The target, a lamin tail domain-containing protein from an unclassified Yimella, had this sequence: MRRIAAGLAAACALSTIASGTHSADAALPPLKFGAFAADPRGNDLPVSNTKLNAEWIQLTNTTTRAINLTGYTVRDNGDNHIFRFPRNFVLGAKKTVTIRTGRGTASATNQYFGKTTQYVWNNTGDTARLVNSRGAVTHRCTYTKALSGMKYC

The starting design was a 73-residue minibinder: KHNSPEYIAKLIKQIEKMIEIAEMMQQGQNQEEAQALKEELGVPDFDYTSPENLKELKKNLRSLKRRQKKLQQ

Here is the predicted structure of the unmutated complex.
Amino acid sequence: MRRIAAGLAAACALSTIASGTHSADAALPPLKFGAFAADPRGNDLPVSNTKLNAEWIQLTNTTTRAINLTGYTVRDNGDNHIFRFPRNFVLGAKKTVTIRTGRGTASATNQYFGKTTQYVWNNTGDTARLVNSRGAVTHRCTYTKALSGMKYC
Amino acid sequence: KHNSPEYIAKLIKQIEKMIEIAEMMQQGQNQEEAQALKEELGVPDFDYTSPENLKELKKNLRSLKRRQKKLQQ
């Protein structure tokens, strides 16, 4: 008869998941709205592609590294109009992209909401929001009515 | 600037006119009238001969009419 000795070793390890609650650098966000042509001069009607493309907002990469904008969106107040960056759109270090309301040929420097009949930005006031791939607002810029129709975020 | 009932009504009228012009041009009838209406409307950067553009105009018109109806409630 052989006896089997059983040894019990219990190890319980709980990994603490660190929550990333620290805010970004307060001096300058990595992605920042810049010039904002929210209410270009002239009559809104008749709507045309030329008039739609006179309405735009700029986004700048303020860092020294390129940023991949996959899953990022630019939205008006209330999510009535949403621009989605193409998959693998890369905004180079210190580079700016302009997002225009109408149609056009997309490039590294110009992107388009693709509207044909409607403006995006309310001339009496609106808030542009940059939303990352996880749904967090990472920058915003509020336009209030101005004679120039411009805001410098 | 783009949510008033008055603005939406004017935009609907513009879109209806654009559809009329596009249908004339694509059906090959009333070409002189279609050209005159196009010039009067003043939206030269739109391709009225594109069937895809006409389809999109009709889609946008339906959406605008639904929005107009909501504003009247």
């Amino acid at each position: 008869m052989r006896r089997i000795a059983a040894g019990l070793a219990a190890a319980c390890a709980l990994s603490t998941i660190a929550s990333g609650t620290h805010s970004a650098d307060a001096a300058l966000p990595p992605l920042k709205f810049g010039a904002f042509a929210a209410d270009p001069r002239g009559n809104d009607l008749p709507v045309s592609n030329t008039k739609l493309n006179a309405e735009w907002i700029q986004l700048t990469n303020t860092t020294t590294r390129a940023i991949n904008l996959t899953g990022y969106t630019v939205r008006d107040n209330g999510d009535n109009h949403i621009f989605r960056f193409p998959r693998n759109f890369v905004l180079g270090a210190k580079k700016t992209v302009t997002i225009r309301t109408g149609r056009g040929t997309a490039s590294a420097t110009n992107q388009y909401f693709g509207k044909t009949t409607q403006y995006v930005w309310n001339n009496t006031g609106d808030t542009a929001r940059l939303v990352n791939s996880r749904g967090a607002v990472t920058h915003r810029c509020t336009y209030t009515k101005a004679l120039s129709g411009m805001k410098y975020c | 600037k783009h949510n008033s009932p008055e603005y939406i009504a004017k935009l609907i009228k513009q879109i209806e006119k654009m559809i009329e012009i596009a249908e004339m041009m694509q059906q090959g009838q009333n070409q002189e009238e279609a050209q005159a209406l196009k010039e009067e409307l003043g939206v030269p950067d739109f391709d009225y001969t594109s069937p895809e553009n006409l389809k999109e105009l009709k889609k946008n018109l339906r959406s605008l009419k639904r929005r107009q109806k909501k504003l009247q409630q």

The site lay mostly on target loops. One stretch ran from Asp44 through the hydrophobic Leu45, Pro46 and Val47 to the helical Asn49 and Thr50. Another ran from Thr116 to Thr124, with Arg103 nearby. Structures and outcomes were computed rather than measured, with each change in binding judged by how a structure prediction model scored the interface. Each variant was built on the best design so far, called the reference.

The first variant combined I15N and L64V. Binder Ile15, in helix 1, rested against target Thr117, while Leu64, in helix 3, had no stable partner. The pair was predicted to be severely damaging. The binder could no longer be placed reliably, perhaps because both mutations removed hydrophobic bulk that supported its helices.

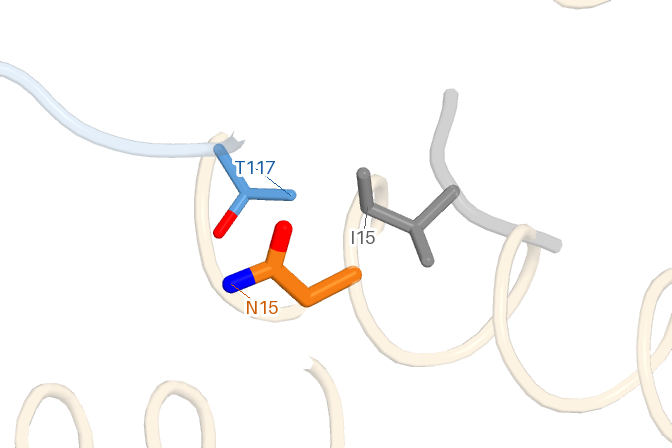
I15N beside target Thr117, with the old side chain gray, the new one orange and the target blue. Here and below, any dashes link polar atoms that lie close in one sampled model; some don't hold up in repeat predictions, and the text doesn't count them.

Y7F altered a helix 1 tyrosine lying against target Leu45, and Q35E a noncontacting residue in helix 2. This variant was predicted to bind more tightly and became the reference. Phe7 reached target Tyr119 as well as Leu45, and binder His2 gained a hydrogen bond to target Asn123. Losing the hydroxyl may have let the ring settle between hydrophobic neighbors.

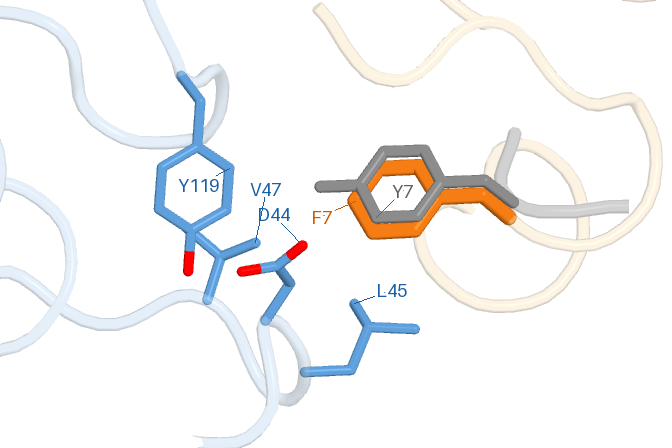
Y7F with target Asp44, Leu45, Val47 and Tyr119.

D45M and E56A replaced two binder carboxylates. Asp45, in a loop, hydrogen-bonded to target Asn49 and Thr50, and Glu56, in helix 3, to target Thr116. The predicted effect was strongly negative. No dependable pose emerged, plausibly because neither new side chain could supply those bonds.

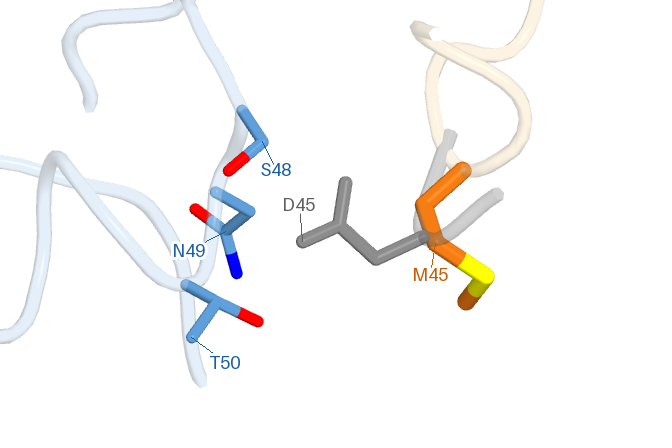
D45M with target Ser48, Asn49 and Thr50.

Q31M changed a noncontacting helix 2 residue, and N60D a helix 3 asparagine that hydrogen-bonded to target Thr116 and Thr117. The variant was superior by the score, and both mutations were carried forward. Asp60 kept only the Thr117 bond, binder Phe7 added contact with target Asp44, and binder His2 and Glu56 each lost a hydrogen bond. These contacts did not readily explain the gain.

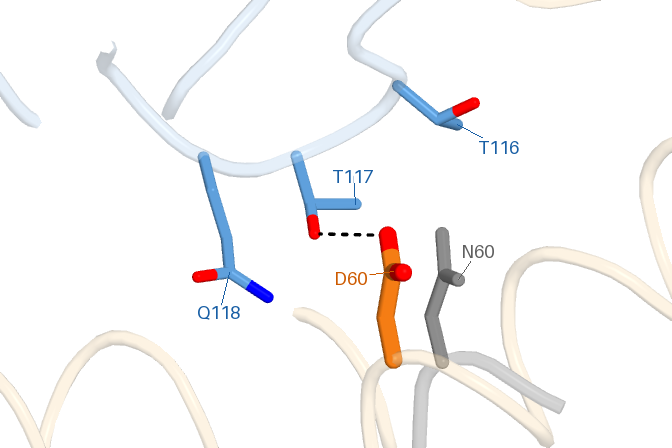
N60D with target Thr116, Thr117 and Gln118.

D45T replaced the aspartate bonded to target Asn49 and Thr50, while S63H replaced a helix 3 serine that grazed target Gln118. The combination was computed to be unfavorable. His63 remained peripheral and Thr45 made no lasting contact, suggesting that a short, neutral hydroxyl could not stand in for the carboxylate.

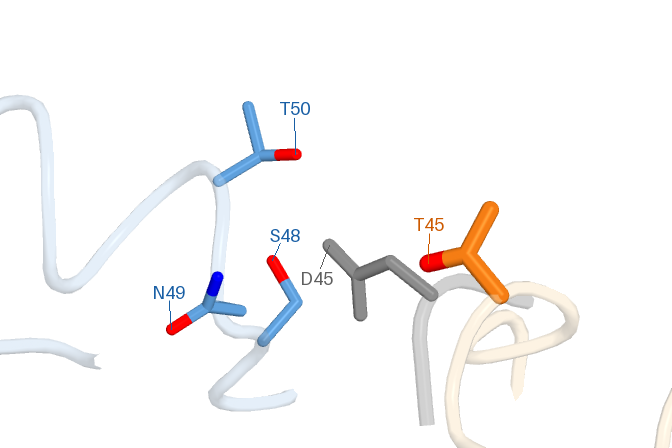
D45T with target Ser48, Asn49 and Thr50.

P44F exchanged a loop proline with no regular target partner, and L64A shortened a leucine that brushed target Gln118. The pair was predicted to be advantageous and entered the reference. Neither new residue engaged the target. However, binder Asp45 added packing against target Ser48 and binder Asp60 bonded to the backbone of target Thr117, while binder Leu11 left target Val47. The benefit was probably indirect.

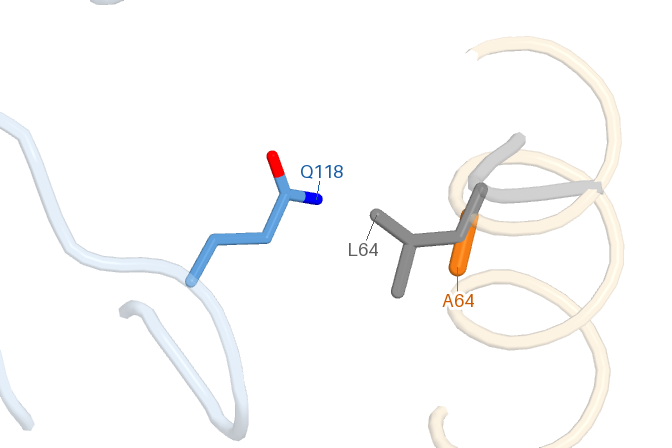
L64A near target Gln118.

F7R replaced the ring lying against target Asp44, Leu45 and Tyr119, and L57M a helix 3 leucine at the edge of target Thr116 and Thr117. The variant was predicted to bind far more weakly. Arg7 formed a salt bridge with Asp44 but gave up the packing, and binder His2 lost its contacts. Binder Lys1 gained salt bridges too, yet charge pairing apparently could not replace the aromatic fit.

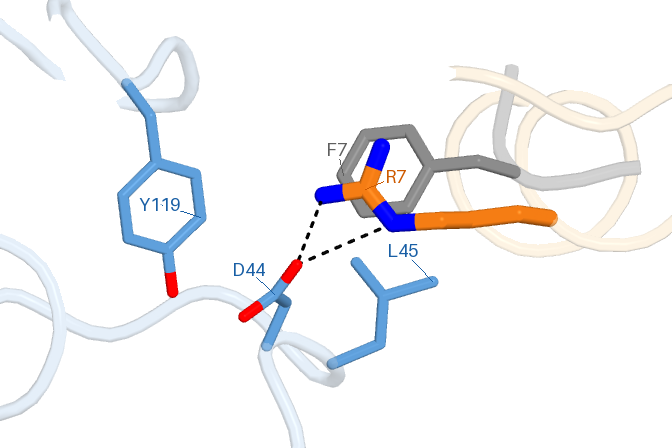
F7R with target Asp44, Leu45 and Tyr119.

K1E reversed the charge of the lysine paired with target Asp44. Its companion, Q14V, replaced a helix 1 glutamine that lay against target Pro46 and Val47 and bonded to the latter's backbone. The result was far inferior by the score. Glu1 only skimmed the target, and Val14 retained just Pro46. Charge repulsion and the lost hydrogen bond could both have contributed.

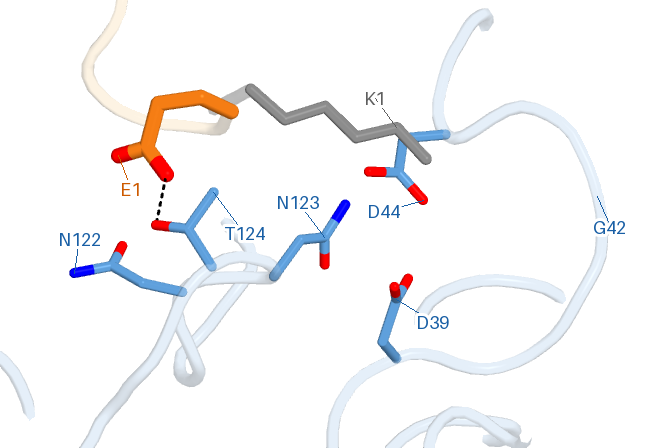
K1E with target residues including Asp44, Asn122, Asn123 and Thr124.

V43L enlarged a loop valine touching target Pro46 and Ser48, and D45N turned the carboxylate at target Asn49 and Thr50 into an amide. These mutations were computed to be highly unfavorable. Leu43 kept its partners, whereas Asn45 disengaged. Because asparagine nearly matches aspartate in shape, the charge or the second acceptor oxygen probably mattered.

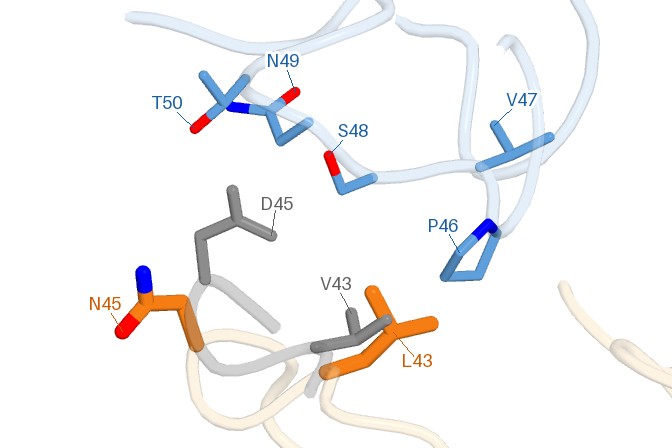
V43L and D45N with target Pro46 through Thr50.

Q14M removed the amide bonded to target Val47, and F46E replaced a loop phenylalanine resting on target Thr116. The predicted effect was large and negative. Met14 spread over target Leu45, Pro46 and Val47 without the bond, Glu46 found no partner, and packing near the binder's N terminus thinned. New salt bridges from binder Asp45 and Asp47 to target Arg103 seemingly did not compensate.

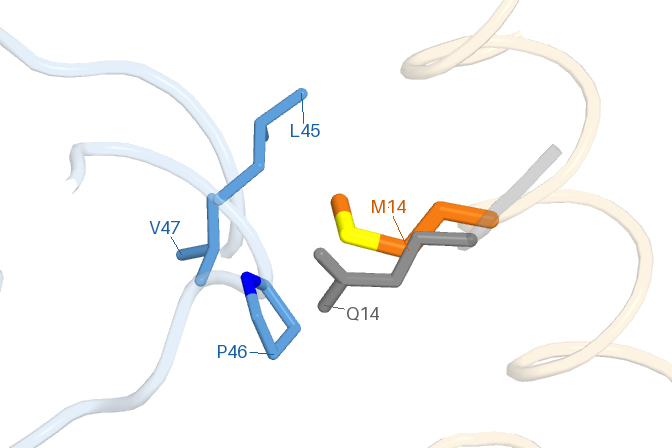
Q14M with target Leu45, Pro46 and Val47.

K17L changed a noncontacting helix 1 lysine, and D60Q the aspartate bonded to the side chain and backbone of target Thr117. This variant was predicted to bind more weakly. Gln60 bonded to target Thr117 and Gln118 but lost the backbone bond, and binder Phe46 left target Thr116. The longer side chain may have shifted the local fit.

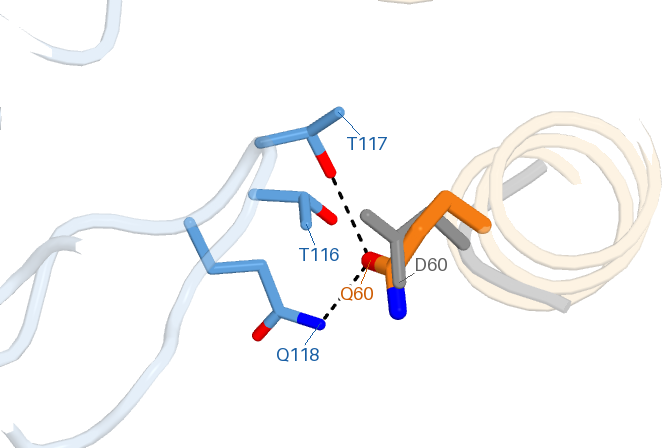
D60Q with target Thr116, Thr117 and Gln118.

L11V shortened a helix 1 leucine touching target Leu45, and D45V replaced the aspartate held against target Ser48, Asn49 and Thr50. The pair was predicted to be very damaging. Val11 made only glancing contacts and Val45 no steady ones. Valine likely lacked reach at the first position and hydrogen-bonding ability at the second.

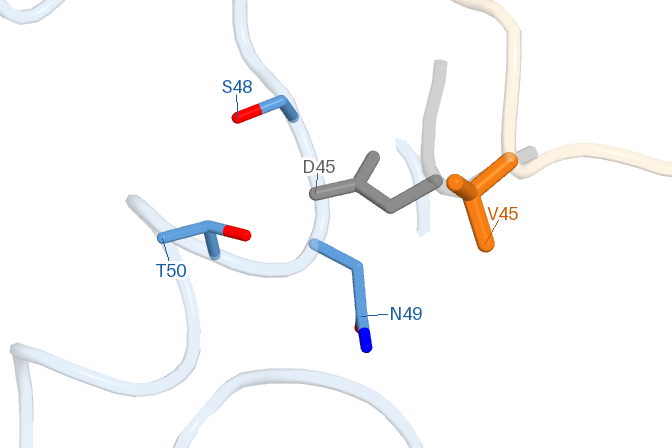
D45V with target Ser48, Asn49 and Thr50.

I15L moved the branch point of the side chain against target Thr117, and S63A removed a hydroxyl near target Gln118. The variant was inferior by the score. Leu15 still met Thr117, and Ala63 lost only a marginal contact, so the contacts offered little explanation.

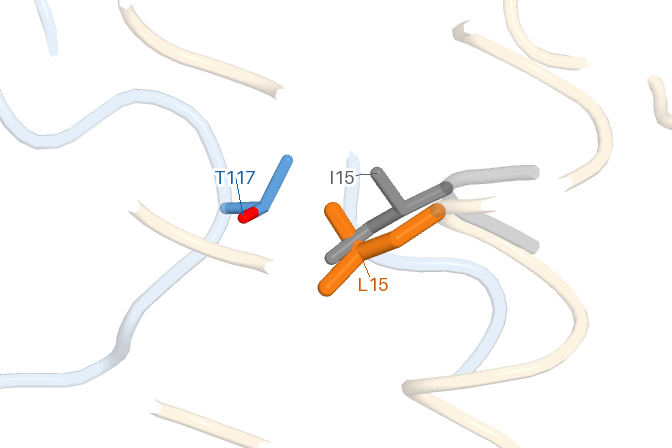
I15L beside target Thr117.

D45A truncated the aspartate bonded to target Asn49 and Thr50, while D60E lengthened the one bonded to target Thr117. The design was predicted to bind much more weakly. Glu60 bonded to both Thr117 and target Gln118, and binder Ser63 and Arg67 also reached Gln118, but Ala45 lost its hold. Gains on one target loop apparently could not repay the loss at the other.

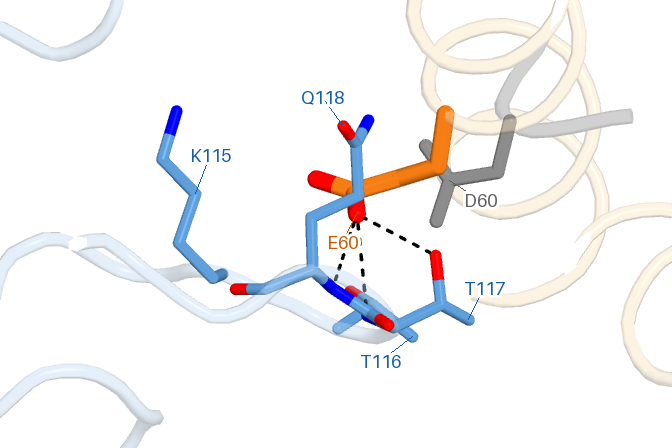
D60E with target Lys115 through Gln118.

E56D and R67N shortened helix 3 residues that lightly touched target Thr116 and Gln118, respectively. They were predicted to be tolerated, with essentially no change, and the reference stood. Asp56 formed a salt bridge with target Arg103, while Asn67 had no partner. The bridge may have earned little, as is common for ion pairs exposed to water.

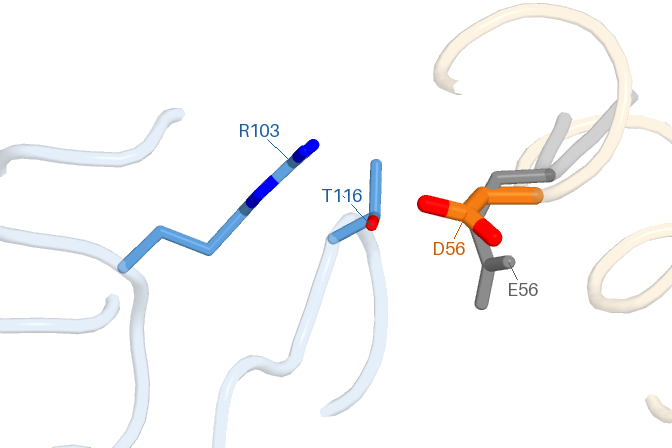
E56D with target Arg103 and Thr116.

F7Y restored the hydroxyl to the ring against target Asp44, Leu45 and Tyr119, and D60T replaced the aspartate bonded to target Thr117. The combination was computed to be strongly unfavorable. Tyr7 kept only Leu45, Thr60 formed no hydrogen bonds to the target, and binder Phe46 left target Thr116. Either mutation could have been responsible.

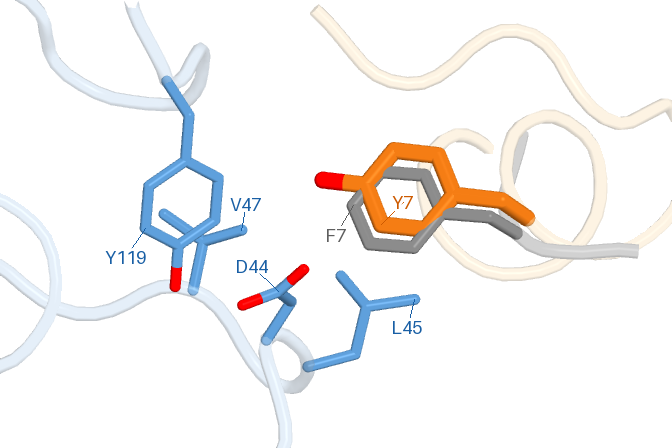
F7Y with target Asp44, Leu45, Val47 and Tyr119.

The best design carried Y7F, Q31M, Q35E, P44F, N60D and L64A. It had a confidently modelled interface and was predicted to bind far more tightly than the start. Its sequence was: KHNSPEFIAKLIKQIEKMIEIAEMMQQGQNMEEAEALKEELGVFDFDYTSPENLKELKKDLRSAKRRQKKLQQ

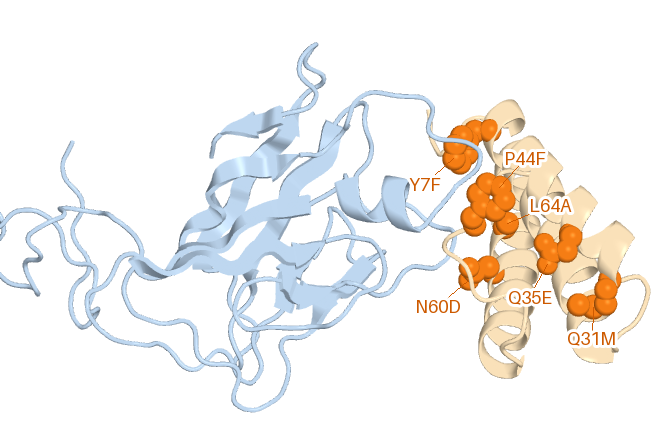
The final complex, with the target pale blue, the binder pale orange and side chains that differ from the start as orange spheres.

Because mutations came in pairs, preferences at single positions remained inferences. The predictions most consistently favored aspartate at binder position 45, hydrogen-bonded to the backbone of target Asn49 and Thr50 and to the Thr50 side chain. Along the target's Asp44 to Ser48 stretch, they favored a nonpolar aromatic ring at binder position 7, flanked by the binder's hydrophobic Leu11 and Val43, positive Lys1, and hydrogen-bonding His2 and Gln14. At target Thr116 and Thr117, they favored packing by binder Ile15 and Phe46 and a short carboxylate at position 60. They disfavored replacing binder Asp45, even with asparagine, making binder positions 7, 15 or 46 more polar, and trading established packing for additional salt bridges.